The target is a DUF4265 domain-containing protein from Hyphomicrobiales, possibly one domain of it. Its binding site spans strands, helices and loops, mixing hydrophobic side chains with many basic ones.

Target sequence: MRVRIDREREERRIPTGWFARASIPAYCISLTLHFSEEERYLIKHSGLGRYVFFRAPIPPDVTDPQRIKQMKAADHGLFFVRDLLGFTRKTLIGVWPDLIAADEADAYIRTKLEELAGQITRAGETTECAVVYEQ

The starting design is a helical minibinder of 87 residues: MEEFLRAMARFMRENGLNSRENRELLREMREIDRRYERARDRYLATEDREEERRLDREMDELFERFERKALYYFLQIKLPIMLRQAQ

Predicted starting complex, target first:
């Protein structure tokens, strides 16, 4: 499985009050996936097509269960599910308001991609799916 | 898309975001999701290469429409509320 992760920083204007707007950084992460024919076959026939990257990163120093629940409800991390075979087009998978959050999301996405490769490998008897990061 | 919509509905409910515009946004996004899921079911079932390519394009267009609305919601509705609550 070949993976391209694109990081972009954009300035976005958001409402801060009635007629007040502020410019904030938006740290965007986009994902492009390329599957071999064997990987595509396994995804289509094994039910893996609904793989989910969803979960906002929670800082490691947050251990209070109630605060963790509140942060999950606030969710400013990954915000979509699409069919995996559709990721052959560059897909925006999340927007974060600061670089630290975006870096944690990037690490989480890479973890989820390694997990997905493992699931594809287990779905195939003779197929070993490895993650190959591009550019 | 279903998980995003569930979280969006919860956030809107918890923050009293029940204007006509917000309800219409959520309704429109749910309709896009339904169309996407129907196209996806046909895409996975078809053996006709021409139909597969047509459905792939349809799914891509529906996803792009959903993505634009999701970005609007996040940047214009959710993020401003989250930033005020953090102060």
């Amino acid at each position: 499985m070949r993976v391209r992760i694109d990081r972009e920083r954009e300035e976005r204007r958001i409402p801060t009050g009635w007629f007040a707007r502020a410019s904030i950084p938006a740290y965007c992460i986009s994902l492009t996936l390329h599957f071999s024919e064997e990987e595509r076959y396994l995804i289509k026939h094994s039910g893996l097509g609904r793989y989910v990257f969803f979960r906002a990163p929670i800082p490691p120093d947050v251990t209070d269960p109630q605060r963790i629940k509140q942060m999950k409800a606030a969710d400013h991390g990954l915000f979509f599910v699409r069919d995996l075979l559709g990721f052959t087009r560059k897909t925006l998978i999340g927007v974060w308001p600061d670089l630290i959050a975006a870096d944690e999301a990037d690490a989480y996405i890479r973890t989820k991609l390694e997990e997905l490769a493992g699931q594809i490998t287990r779905a195939g008897e003779t197929t070993e799916c490895a993650v190959v990061y591009e550019q | 898309m279903e998980e995003f919509l569930r979280a969006m509905a919860r956030f809107m409910r918890e923050n009293g975001l029940n204007s006509r515009e917000n309800r219409e946004l959520l309704r429109e996004m749910r309709e896009i999701d339904r169309r996407y899921e129907r196209a996806r079911d046909r895409y996975l079932a078809t053996e006709d290469r021409e139909e597969e390519r047509r459905l792939d394009r349809e799914m891509d267009e529906l996803f792009e429409r959903f993505e634009r609305k999701a970005l609007y919601y996040f940047l214009q509705i959710k993020l401003p509320i989250m930033l005020r609550q953090a102060q």

All structures here are modelled, so every effect on binding is a prediction rather than a measurement. Each variant changes the parent, the best binder so far, and is compared with it.

What follows from changing glutamate 3 to aspartate and phenylalanine 74 to glutamine? Predicted binding is greatly reduced. In the parent, Glu3 in helix 1 touches target Phe54, and Phe74 in helix 3 meets target His76 and Val95. The variant cannot be placed reliably. Losing the ring is a plausible cause, but neither change is isolated.

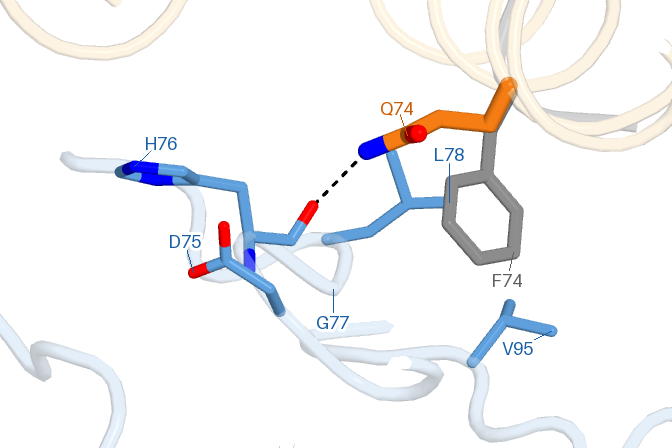
Phenylalanine 74 to glutamine, with the old side chain gray, the new one orange, and target residues including His76 and Val95 blue. Dashes in these pictures mark polar contacts in a single prediction; the description keeps to bonds found in a majority of the models.

How does leucine 75 to phenylalanine fare? It is far superior by the score and becomes the parent. In helix 3, Leu75 touches only target Arg12, whereas Phe75 also reaches Ile14, Ile24, Ala26 and Val95. The ring probably fills a hydrophobic patch on the strands that leucine leaves uncovered.

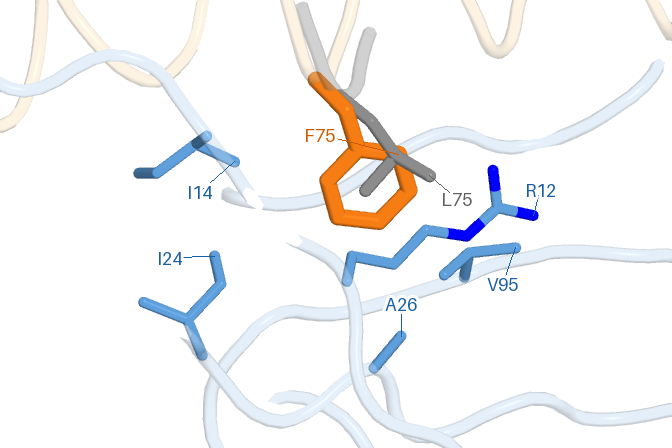
Leucine 75 to phenylalanine, with target Arg12, Ile14, Ile24, Ala26 and Val95.

What about glutamate 52 to tyrosine with alanine 70 to isoleucine, both in helix 3? The modelled interaction gets much weaker. Glu52 forms salt bridges with target Arg40 and Lys44, while tyrosine only grazes Lys44. Position 70 meets target Phe80 either way. Lost charge pairing, crowding by isoleucine, or both may be responsible.

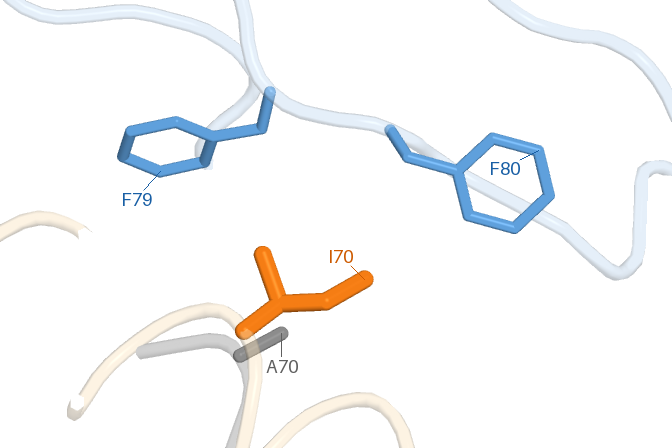
Alanine 70 to isoleucine beside target Phe79 and Phe80, with the old binder laid onto the new pose.

What happens with leucine 71 to aspartate and phenylalanine 75 to tryptophan? The pair is expected to hurt. Position 71 in helix 3 trades hydrophobic contact with target Leu78, Phe80 and Val95 for a salt bridge to Arg12. Trp75 keeps the old ring's partners and adds target Pro97. These gains apparently fail to offset the missing leucine or the extra bulk.

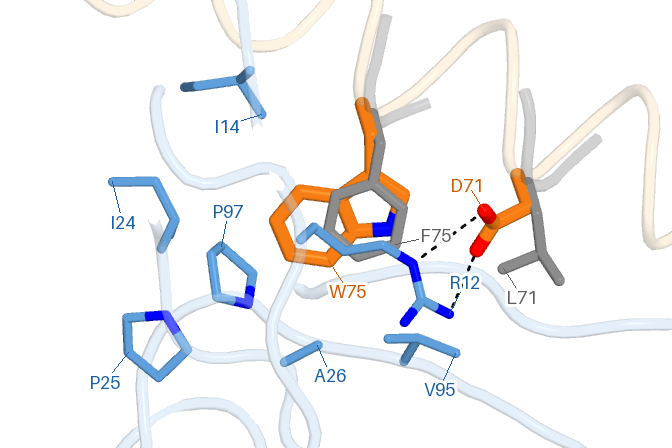
Leucine 71 to aspartate and phenylalanine 75 to tryptophan, with target Arg12, Ile14, Val95 and Pro97.

How do phenylalanine 4 to glutamine and phenylalanine 63 to methionine compare with the parent? The variant is far inferior by the score. Position 4 in helix 1 exchanges contact with target Leu78 for a hydrogen bond to the Phe79 backbone. In helix 3, Phe63 lies against target Phe80, Arg82 and Thr91, but methionine keeps only Arg82. Either ring's loss could matter.

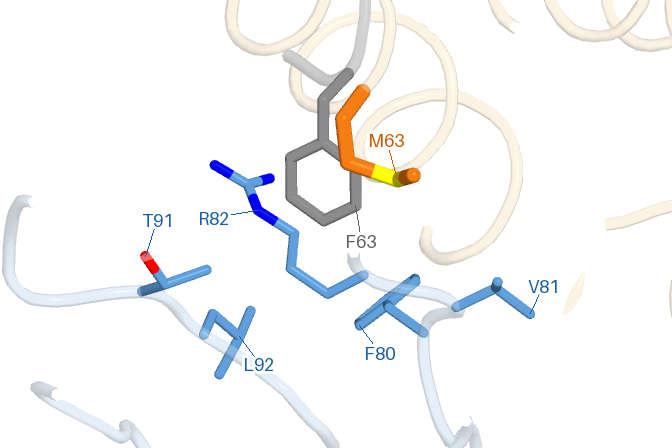
Phenylalanine 63 to methionine, with target Phe80, Arg82 and Thr91.

What comes of tyrosine 43 to phenylalanine and leucine 44 to tyrosine in helix 2? Predicted binding is improved, and both changes are carried forward. Phe43 stays against target Leu85 but loses a hydrogen bond to Arg40. Tyr44 retains target Lys44 and Gly49 and adds Asp83 and Leu85, hydrogen bonding to the former's side chain and the latter's backbone. This richer fit may explain the gain, though Phe43 could contribute.

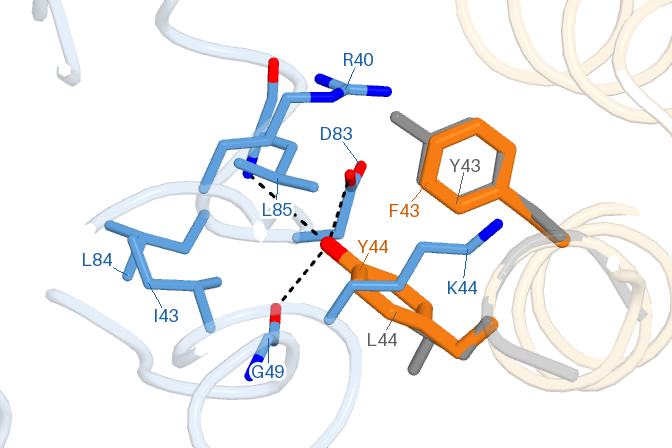
Tyrosine 43 to phenylalanine and leucine 44 to tyrosine, with target Arg40, Lys44, Asp83 and Leu85.

What do tyrosine 44 to glutamate and glutamate 67 to glutamine do together? Predicted binding is about unchanged, so the parent stays. Glu44 replaces the tyrosine's contacts with a salt bridge to target Arg50, but sits near the like-charged Asp83. In helix 3, Gln67 keeps target Phe80 and turns contact with Leu92 into a backbone hydrogen bond. Gains and losses may cancel.

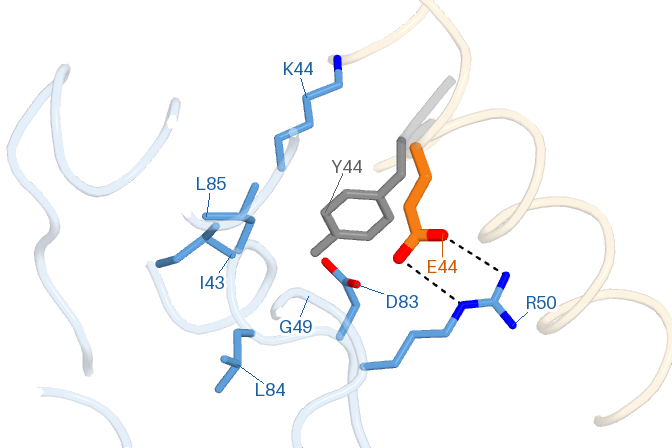
Tyrosine 44 to glutamate, with target Lys44, Arg50 and Asp83.

What is the effect of leucine 71 to methionine with phenylalanine 74 to threonine? The modelled interaction gets weaker. Met71 keeps target Val95 but swaps Leu78 and Phe80 for Leu92. Phe74 spans target His76, Gly77, Leu78 and Pro97, while the short threonine reaches only His76. Thinner hydrophobic coverage is a likely cause.

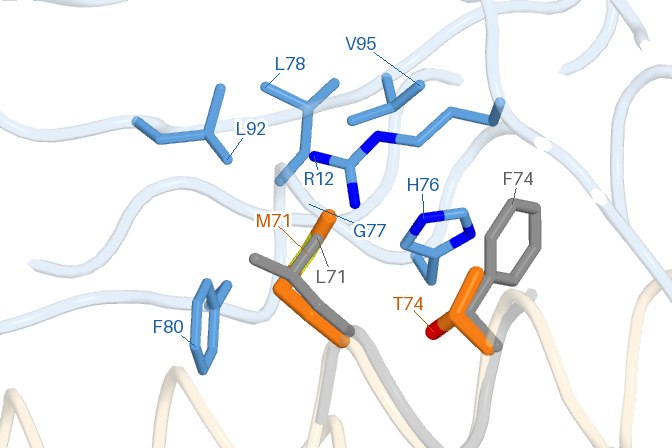
Leucine 71 to methionine and phenylalanine 74 to threonine, with target His76, Leu78, Leu92 and Val95.

How about glutamate 52 to aspartate with phenylalanine 74 to leucine? This variant is expected to hurt greatly. Asp52 preserves the salt bridges to target Arg40 and Lys44 but no longer rests against the lysine. Leu74 holds no lasting contact where the ring covered target His76 through Leu78 and Pro97. Keeping charge and hydrophobicity seems insufficient when reach and shape differ.

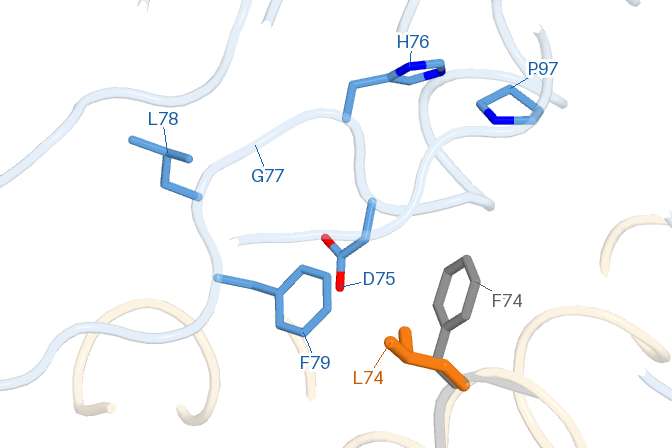
Phenylalanine 74 to leucine, with target His76, Gly77, Leu78 and Pro97.

What does phenylalanine 4 to tryptophan do? It is roughly level by the score and is not kept. Trp4 retains target Leu78 and adds Phe54, while binder Leu79 loses target Ile14. The position seems to have room for a larger ring without profiting from it.

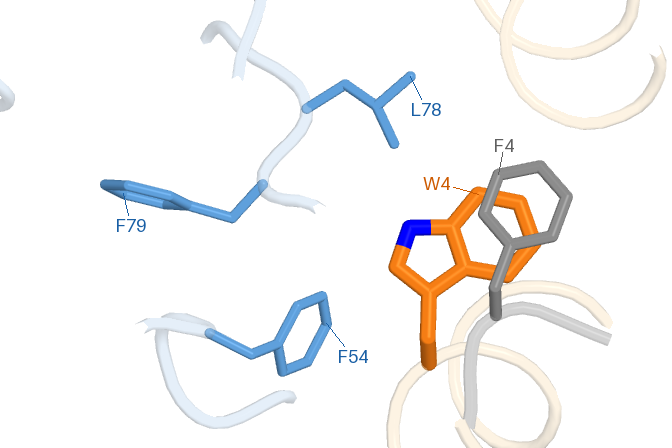
Phenylalanine 4 to tryptophan, with target Phe54, Leu78 and Phe79.

And phenylalanine 74 to tryptophan? Predicted binding is reduced. Trp74 keeps target His76 and Leu78 and gains Asp75, but loses Gly77 and Pro97. Binder Leu71 and Leu79 also lose target Leu78 and Pro97, respectively. This single change suggests that phenylalanine's shape matters here, beyond being aromatic.

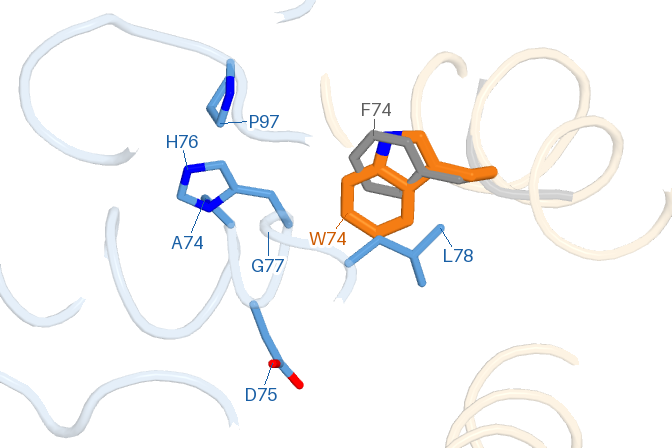
Phenylalanine 74 to tryptophan, with target Asp75, His76, Leu78 and Pro97.

Where do phenylalanine 63 to leucine and glutamine 76 to isoleucine lead? The modelled interaction gets far weaker. Leu63 keeps target Arg82 but loses Phe80 and Thr91, as methionine does. Farther along helix 3, Ile76 touches target Pro15 but cannot make glutamine's hydrogen bond to the Arg13 backbone. Both losses may count.

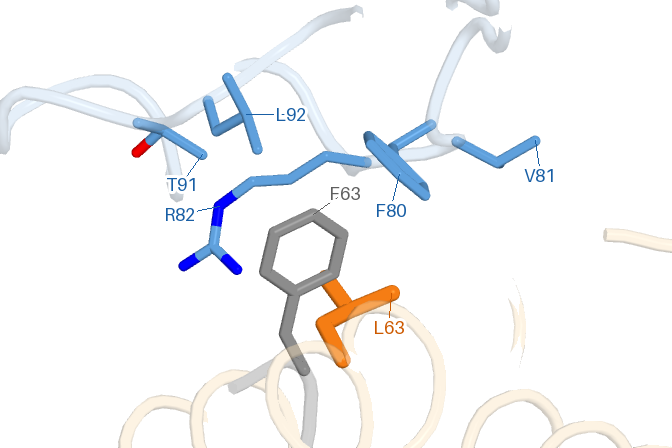
Phenylalanine 63 to leucine, with target Phe80, Arg82 and Thr91.

What results from glutamate 52 to glutamine with leucine 71 to methionine? The variant is inferior by the score. Neutral Gln52 gives up the salt bridges to target Arg40 and Lys44 and merely brushes the lysine. Met71 retains target Leu78 and Val95 but loses Phe80. This fits a role for the negative charge without isolating it.

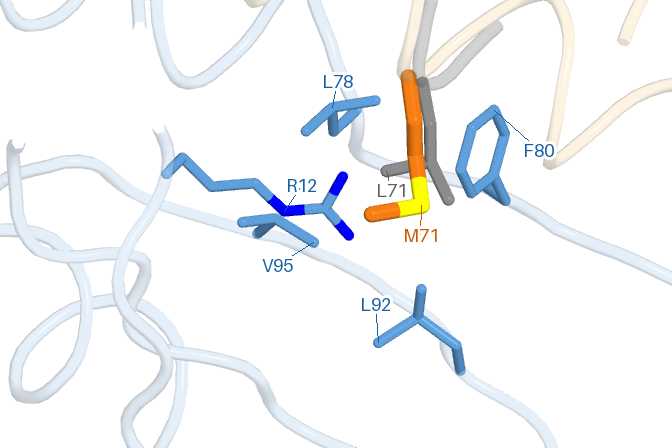
Leucine 71 to methionine, with target Leu78, Phe80 and Val95.

How does tyrosine 44 to asparagine turn out? It is expected to hurt. Asn44 only skims target Lys44, losing the contacts with Gly49, Asp83 and Leu85 and the accompanying hydrogen bonds. It is probably too short to replace tyrosine and, unlike glutamate, offers no compensating salt bridge.

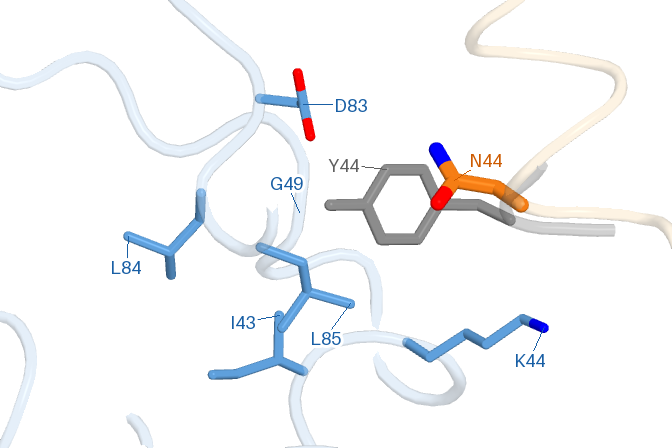
Tyrosine 44 to asparagine, with target Lys44, Gly49, Asp83 and Leu85.

What about aspartate 60 to asparagine with glutamate 67 to glutamine, both in helix 3? The modelled interaction gets stronger, making this the parent. Asp60's salt bridges to target Arg82 and Arg89 become a hydrogen bond to Arg82 and close contact with Arg89. Gln67 again bonds to the target Leu92 backbone, and binder Glu47 gains a hydrogen bond to target His45. An amide may suit the hydrophobic surroundings of position 67 better than a charge, though neither change is tested alone.

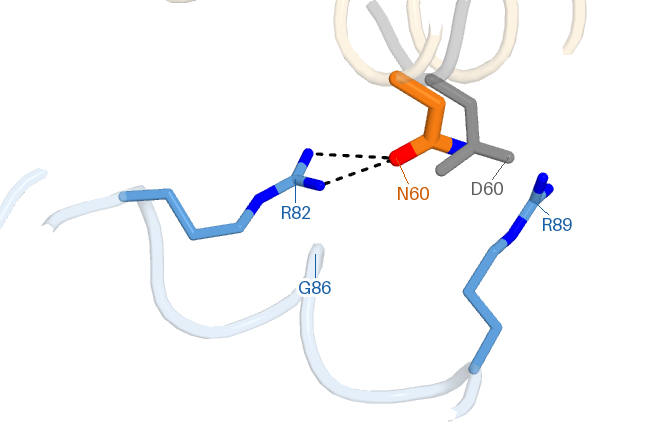
Aspartate 60 to asparagine, with target Arg82, Gly86 and Arg89.

What happens with tyrosine 44 to glutamate and phenylalanine 75 to alanine? Predicted binding is sharply reduced. Glu44 again trades the tyrosine's contacts for a salt bridge to target Arg50. Ala75 largely vacates the hydrophobic patch, making only faint contact with target Ile14 and Pro15. Since Glu44 is tolerated alongside Gln67 in an earlier variant, losing Phe75 is the likelier cause.

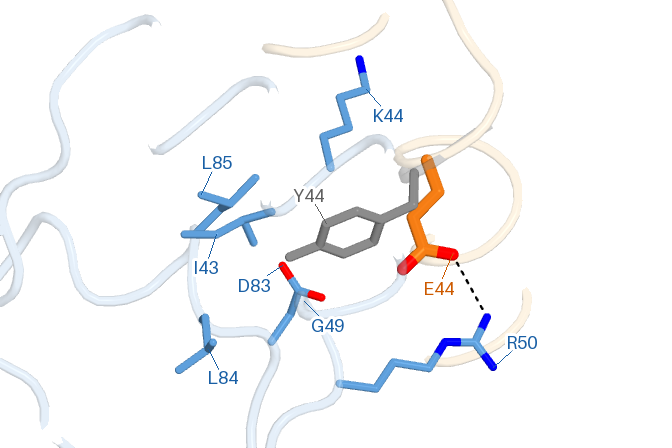
Tyrosine 44 to glutamate, with target Gly49, Arg50, Asp83 and Leu85.

How do phenylalanine 75 to glutamate and methionine 82 to tryptophan fare? Together they are inferior by the score. Glu75 keeps target Arg12 and Ile14, forming a salt bridge to the arginine, but loses Ile24, Ala26 and Val95. Late in helix 3, Trp82 reaches target His76, whereas Met82 has no stable partner. The additions seem not to repay the lost hydrophobic contact.

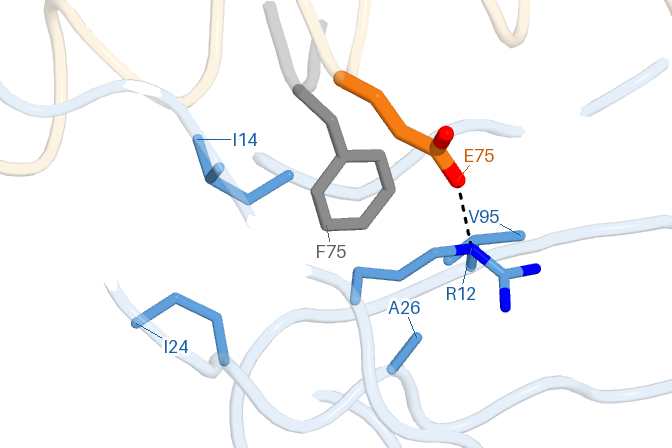
Phenylalanine 75 to glutamate, with target Arg12, Ile14, Ile24 and Val95.

What follows from methionine 82 to glutamine and alanine 86 to aspartate? Predicted binding is essentially unchanged, and the parent is retained. Neither original residue, near the end of helix 3, engages the target consistently. Nor does Asp86, and Gln82 just grazes target Ala73 and Asp75, so little appears to be at stake.

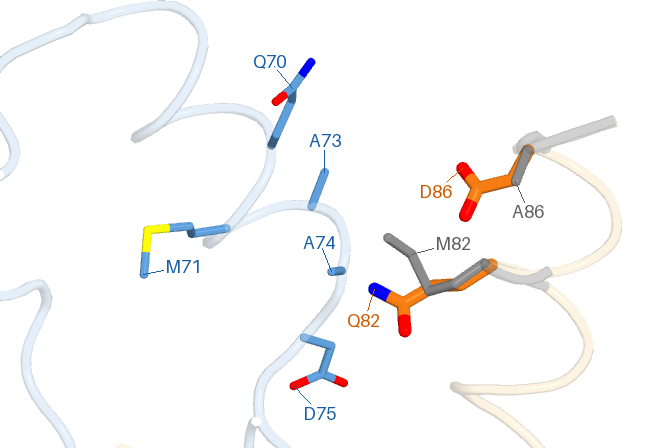
Methionine 82 to glutamine and alanine 86 to aspartate, with target Ala73, Ala74 and Asp75.

What does glutamine 67 to tyrosine do? The modelled interaction gets weaker. Tyr67 lies against target Phe80 and Leu92 but lacks glutamine's hydrogen bond to the Leu92 backbone. That loss, or the ring's bulk, probably outweighs the added hydrophobic surface.

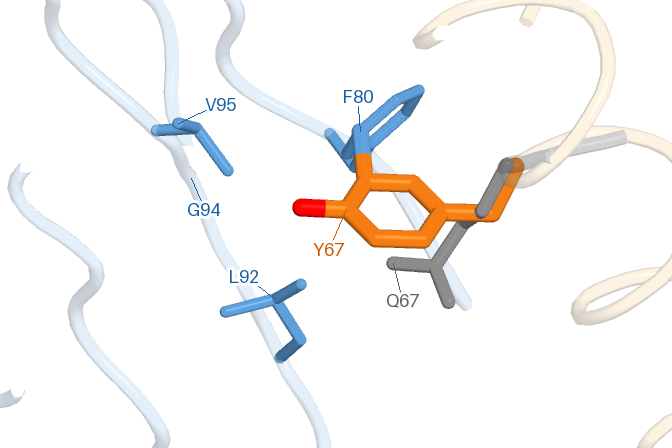
Glutamine 67 to tyrosine, with target Phe80, Leu92 and Val95.

The best design overall carries tyrosine 43 to phenylalanine, leucine 44 to tyrosine, aspartate 60 to asparagine, glutamate 67 to glutamine and leucine 75 to phenylalanine. It is far superior to the start by the score, and its interface is predicted with confidence.

Final sequence: MEEFLRAMARFMRENGLNSRENRELLREMREIDRRYERARDRFYATEDREEERRLDREMNELFERFQRKALYYFFQIKLPIMLRQAQ

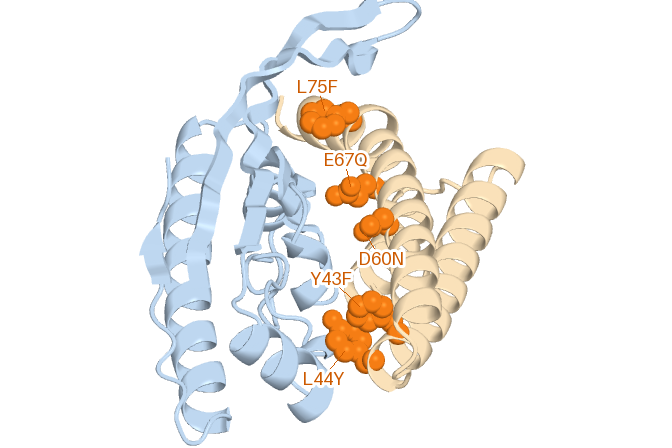
The final complex, with the target pale blue, the binder pale orange, and side chains that differ from the start as orange spheres.

The predictions favor a binder whose third helix presents a closely fitted hydrophobic face: Phe75 over target Ile14, Ile24, Ala26 and Val95, Phe74 against target Leu78 and Pro97, and Leu71 and Phe63 around target Phe80. Single changes support phenylalanine at 74 and 75, while the case for 63 and 71 rests on pairs.

Around that face, they favor Phe43 with Tyr44 near target Asp83 and Leu85, and the amides Asn60 with Gln67 near target Arg82 and Leu92. Paired changes also suggest keeping Glu52 opposite target Arg40 and Lys44, Gln76 at the target Arg13 backbone, and an aromatic ring at binder position 4. Binder positions 82 and 86 appear tolerant of polar residues. The predictions disfavor replacing the phenylalanines of helix 3 with smaller or polar side chains, enlarging Phe74 to tryptophan, placing asparagine at 44 or tyrosine at 67, and trading hydrophobic contact at 71 or 75 for a salt bridge to target Arg12.